# Side-chain swaps in a minibinder against TusB

Target, the sulfurtransferase complex subunit TusB from Gammaproteobacteria: MTTLHIVSCSPFSSDSLQRCLSLLAEGDSLLFIENGVYILNSSVQLPSTIACYLLEEDLLARGLQANALPTANYADFVRLVCEHDNSISWT

Starting minibinder, 67 residues: PSESNFELGERLFERAFETKFKGGLGSKEEVRELLESIFEVFYKKLKSPSDRERIYDLYITYLERLQ

Structure prediction before any mutation:
Amino acid sequence: MTTLHIVSCSPFSSDSLQRCLSLLAEGDSLLFIENGVYILNSSVQLPSTIACYLLEEDLLARGLQANALPTANYADFVRLVCEHDNSISWT
Amino acid sequence: PSESNFELGERLFERAFETKFKGGLGSKEEVRELLESIFEVFYKKLKSPSDRERIYDLYITYLERLQ
């Protein structure tokens, strides 16, 4: 059973990301949307075994660049929902 | 911190429409295809006949707004 974790809260304003990271399992994925894309400005280390994506539309809206981190668009977001058994939103 | 499958589908419809169509980041045809893929995925994920009917109605509503 795999979960898509959708993180919309900033790592600077909430402990939700830390709780999310503690629940990750093999086969899970992380998708950062909205203010969650500010993960780029944080020192939080993401597990190397978990696929992580930044939503392109939210990067553009904030004037941010993903640099080396993977990105996703809305079509990818829909595909990720399809590919995982469950989704959990972290706000 | 959880969101039902219906609520997630509703959020995806709204973000796709507001960002891609009203925000000018996608053509009308690109947005139509995205709305269709959202509907197909969420219709399959939703098991309740009531939720399936609601997601279909929402999809039709967004198609009408796209016109």

The site centered on a largely hydrophobic TusB helix bearing Tyr74, Phe77, Val78, Val81 and Cys82. It was flanked by acidic Glu34, Glu57 and Asp58 and by a strand containing Ser87 to Ser89. The binder covered it mainly with helices 1 and 2.

All structures and outcomes here were computed, and no affinity was measured. Each mutant was made from, and compared with, the baseline, meaning the best design up to that point.

## Helix 1 and the acidic flank

Arg15→His, in binder helix 1, ranked far lower than the starting design and was dropped. Arginine had formed salt bridges with target Glu34 and Asp58, while hydrogen-bonding to Tyr74 and lying against it. Histidine is shorter and mostly neutral, so it probably could not do the same job, though the mutant could not be placed reliably enough to check.

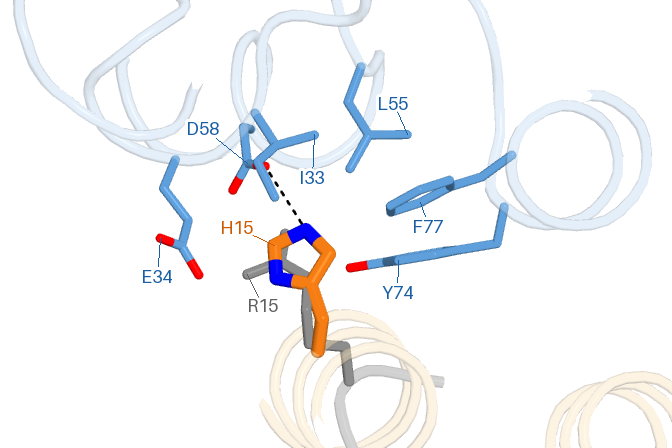
Arg15→His near target Glu34, Asp58 and Tyr74, with the old side chain gray, the new one orange and target residues blue. Throughout, dashed lines are the polar contacts of just the one model drawn; the description keeps to bonds found in a majority of the models.

Lys20→Leu, farther along helix 1, was predicted to strengthen binding and became the baseline. The swap gave up a salt bridge to target Glu57 but preserved contact with Tyr74. An exposed salt bridge often earns little because water competes for both charges, and leucine may have been the better neighbor for the aromatic ring.

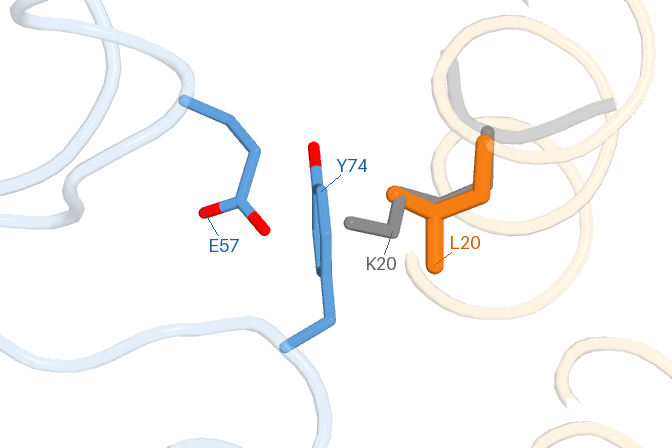
Lys20→Leu beside target Glu57 and Tyr74.

Leu25→Arg, in the loop after helix 1, scored above the baseline and was kept. Leucine had made no lasting target contact, whereas arginine rested against Leu60. No salt bridge appeared, so the benefit may have come from a long hydrocarbon stem that could reach the target while its charged tip stayed in water.

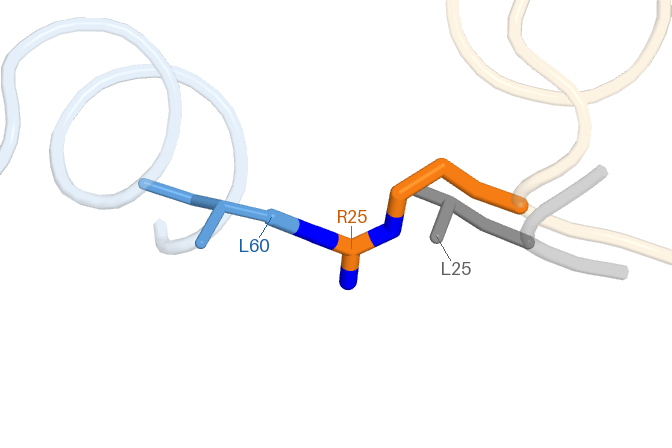
Leu25→Arg beside target Leu60.

Arg15→Ile was strongly disfavored by the calculation. Isoleucine still touched target Tyr74, but the hydrogen bond to it and the salt bridges to Glu34 and Asp58 were gone. Elsewhere, binder Thr19 lost contact with target Glu57, and binder Val41 with target Val78. Hydrophobic contact at position 15 was apparently not enough to keep the helices seated.

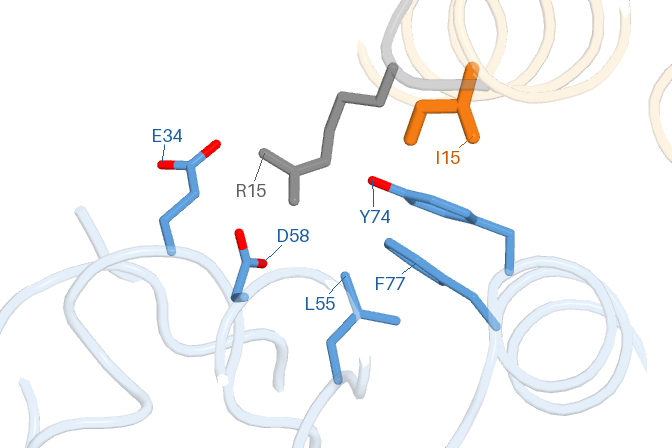
Arg15→Ile among target Glu34, Asp58, Tyr74 and Phe77.

The helix 1 mutant Leu8→Lys/Arg11→Lys/Arg15→Val scored far below the baseline. The binder settled in a different orientation. Position 8 left target Ile6 for Val81 and a hydrogen bond to the His84 backbone, and position 11 traded a salt bridge with Glu34 for hydrogen bonding to Ser87. Binder Val15 met target Phe77 in place of arginine's partners. Losing Arg15 was a plausible cause, but the other swaps could have contributed.

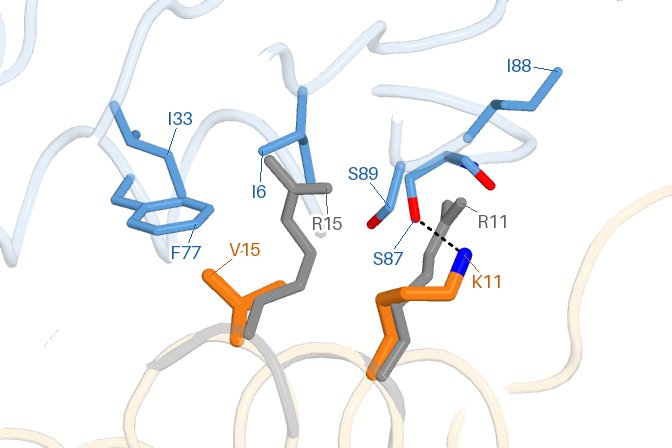
Arg15→Val and Arg11→Lys near target Phe77 and Ser87, with the old binder overlaid on the new pose.

## The N-terminus and the far end of helix 1

Pro1→Val was predicted to weaken binding and was discarded. Proline had grazed target Arg19, Ser89, Trp90 and Thr91, while valine brushed only Ser89 and Thr91. Binder Ile38 also lost its contact with target Val78. That suggested a shift in seating, though such faint terminal contacts did not explain how it arose.

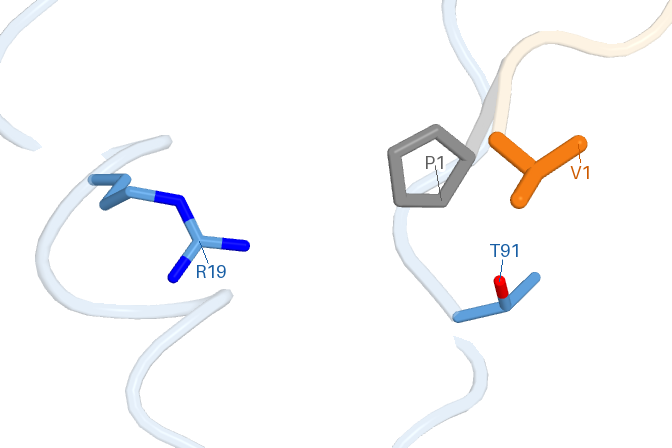
Pro1→Val near target Arg19 and Thr91.

Ala16→Ser/Thr19→Val, both in helix 1, ranked higher, and the pair was carried forward. Position 16 had no persistent target contact in either form, and position 19 lay against target Glu57 and Tyr74 before and after. Valine replaces threonine's hydroxyl with a methyl, which may have suited the tyrosine ring, but neither swap was tested alone.

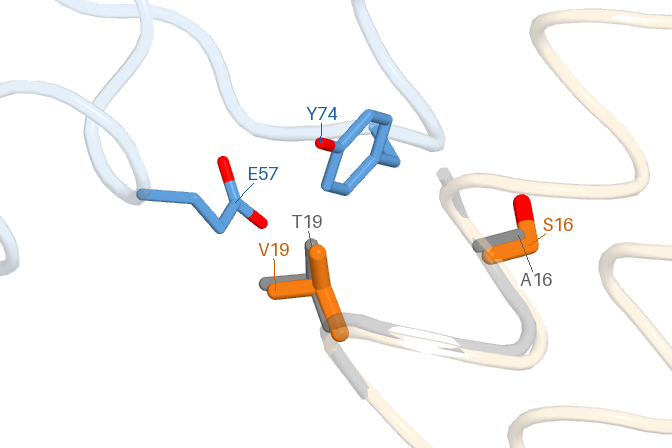
Thr19→Val and Ala16→Ser with target Glu57 and Tyr74.

Pro1→Ser/Ser2→Asn left the ranking essentially unchanged and was not kept. Binder Ser1 gained a hydrogen bond to target Thr91, while position 2 lost its glancing contact with Ser89. A hydrogen bond between chain ends, which tend to be mobile and wet, may have been worth little.

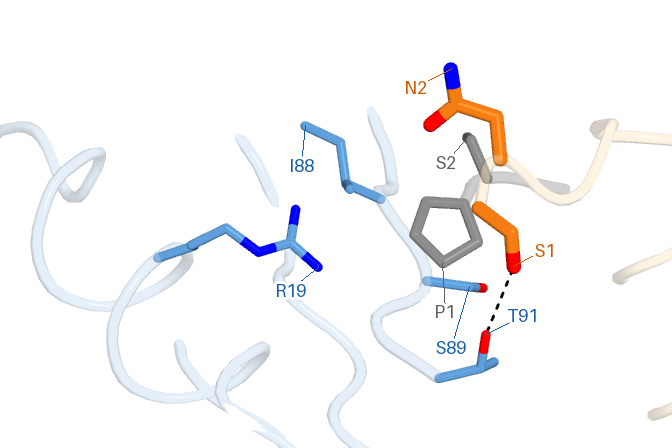
Pro1→Ser/Ser2→Asn near target Ser89 and Thr91.

Pro1→Ser/Lys22→Leu scored about level with the baseline, which stayed in place. This time serine only skimmed target Ser89 and Thr91, as proline had. Neither residue at position 22, in helix 1, engaged the target, so the interface had little reason to change.

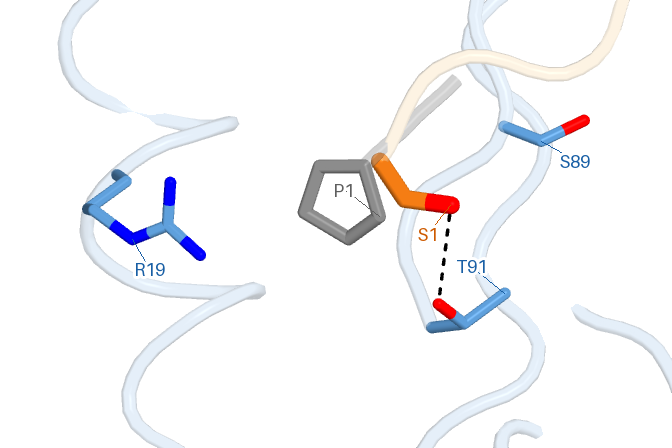
Pro1→Ser near target Arg19, Ser89 and Thr91.

## The hydrophobic patch and its surroundings

The calculation heavily disfavored Leu12→Gln/Ser37→Phe. Binder Leu12, in helix 1, had nestled against target Tyr74 and Phe77, and Ser37, in helix 2, had just reached Val78. The mutant yielded no trustworthy complex. A polar amide may have suited the aromatic patch poorly, the new phenyl ring may have crowded the interface, or both.

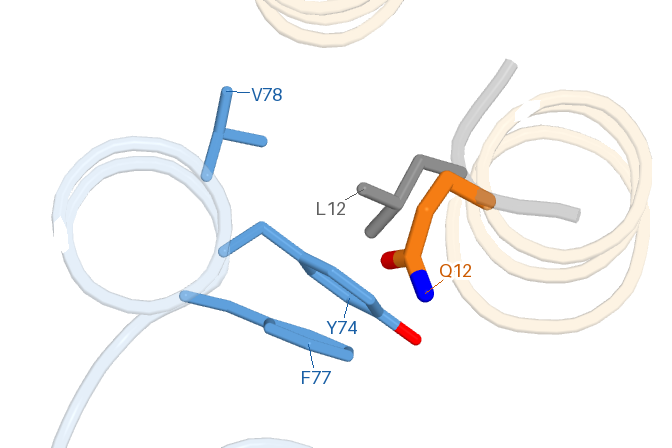
Leu12→Gln against target Tyr74, Phe77 and Val78.

Glu3→Leu/Ser37→Trp/Lys45→Leu ranked far lower. Binder Glu3 had touched and hydrogen-bonded to target Ser89. Lys45, in helix 2, had leaned on target Val81 and hydrogen-bonded to the backbone of Val81 and His84, where the target helix ends. Leucine side chains cannot make those bonds, and tryptophan added bulk near target Val78. With no dependable placement for the mutant, these possible causes could not be separated.

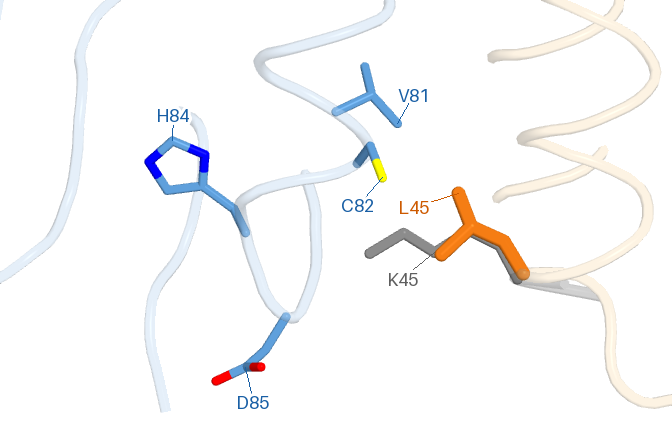
Lys45→Leu near target Val81, Cys82, His84 and Asp85.

Pro1→Ser/Leu35→Phe/Phe39→Tyr was favored by the calculation, and all three swaps entered the baseline. Binder Ser1 now formed a backbone-to-backbone hydrogen bond with target Ser89, while positions 35 and 39, in helix 2, stayed off the target. Removing the proline ring may have freed the terminus to pair with the strand, but Ser1 had brought no gain in earlier combinations. The helix 2 swaps might instead have helped through the binder's own packing.

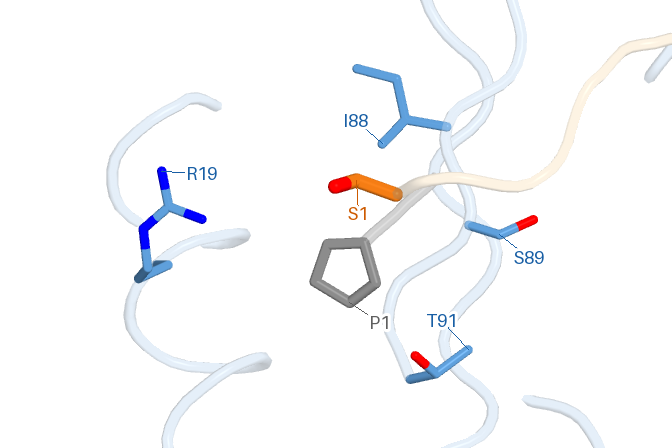
Pro1→Ser alongside target Ile88, Ser89 and Thr91.

Leu12→Glu/Arg25→Lys/Val41→Ile was predicted to weaken binding sharply. In the baseline, Leu12 had contacted target Tyr74 and Phe77, Arg25 had reached Leu60, and Val41 had fitted among Val78, Val81 and Cys82. The mutant's position on the target was uncertain. Burying a carboxylate against aromatic rings seemed the likeliest problem, although isoleucine could also have overfilled valine's space.

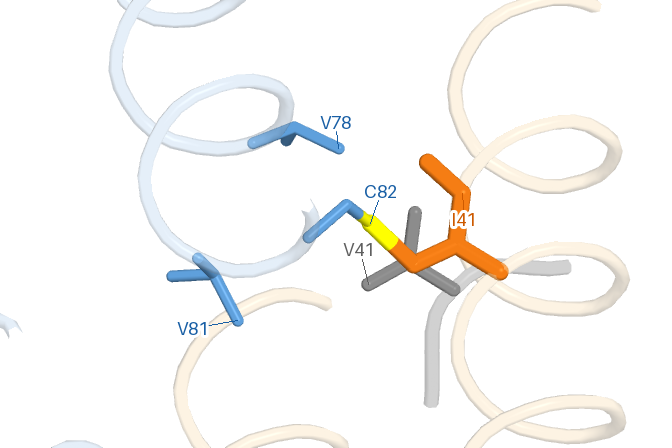
Val41→Ile among target Val78, Val81 and Cys82.

Phe17→Tyr/Arg25→Lys/Tyr56→Glu made no appreciable difference to the ranking and was left behind. Binder positions 17 and 56, in helices 1 and 3, had no stable target contacts before or after. Lys25 lost arginine's contact with target Leu60, suggesting that this contact was dispensable unless the other swaps compensated. It also made Lys25 an unlikely sole cause of the previous result.

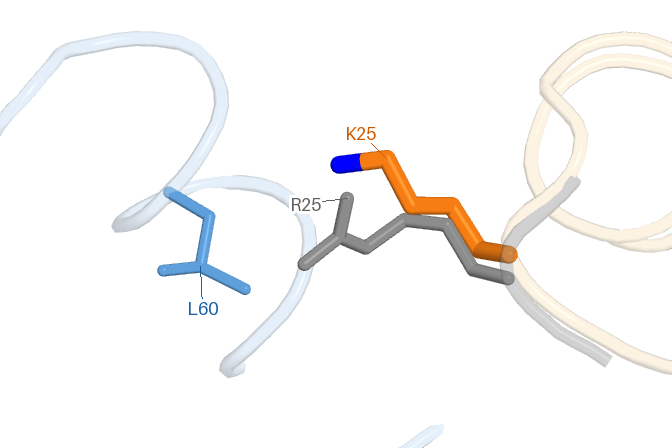
Arg25→Lys near target Leu60.

Leu12→Arg/Ile38→Val scored far below the baseline. No convincing arrangement emerged to replace the contacts of binder Leu12 with target Tyr74 and Phe77, or of Ile38 with Val78. Arginine brought length and charge to a nonpolar patch, while valine shortened the side chain next door. Every mutant with a polar residue at position 12 had fared badly, although each carried other swaps too.

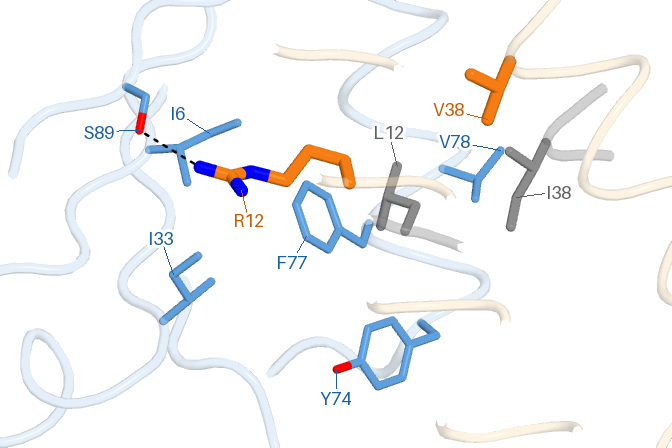
Leu12→Arg/Ile38→Val facing target Tyr74, Phe77 and Val78.

Lys28→Arg, in helix 2, ranked about even with the baseline and was not adopted. The swap conserved the positive charge, and neither side chain held a contact with TusB.

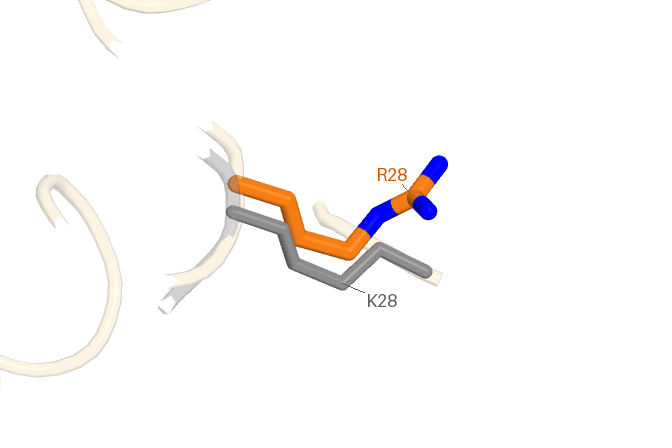
Lys28→Arg, with no target residue near enough to be drawn.

## The whole interface

The best design overall: SSESNFELGERLFERSFEVLFKGGRGSKEEVRELFESIYEVFYKKLKSPSDRERIYDLYITYLERLQ

It carried Pro1→Ser/Ala16→Ser/Thr19→Val/Lys20→Leu/Leu25→Arg/Leu35→Phe/Phe39→Tyr and ranked far higher than the start, with a confidently predicted interface.

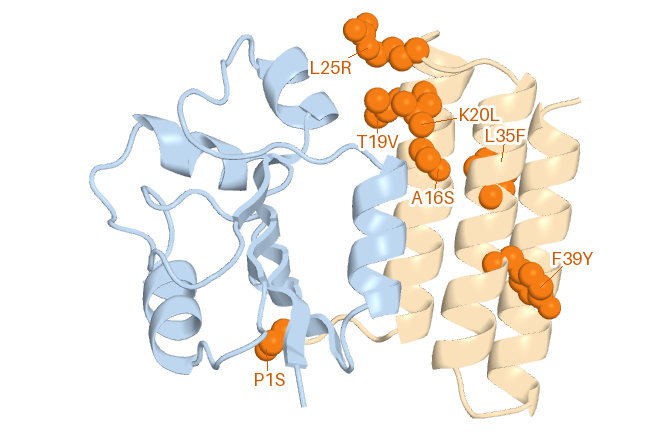
The final complex, with TusB pale blue, the binder pale orange and side chains that differ from the start as orange spheres.

The predictions favored a nonpolar binder face over the TusB helix. Leu8 covered target Ile6 and Phe77, while Leu12, Val19, Leu20 and Leu34 gathered around target Tyr74. Binder Ile38, Val41 and Phe42 covered the ridge of Val78, Val81 and Cys82. Within that face, only Leu20 was isolated as a gain.

Around it, the predictions favored long polar side chains: binder Glu3 at target Ser89, Arg11 at Glu34, Arg25 at Leu60, and Lys45 at the backbone of Val81 and His84. Arginine was strongly preferred at binder position 15. In the final model it retained only its packing against target Tyr74, so its reach and shape may have mattered alongside its early salt bridges.

By these calculations, the things to avoid were shorter replacements for Arg15, valine at position 1 and, very likely, polar or charged residues at position 12. Large aromatics at position 37 and the loss of hydrogen-bonding side chains at positions 3 and 45 were also suspect, though only on the evidence of combined swaps.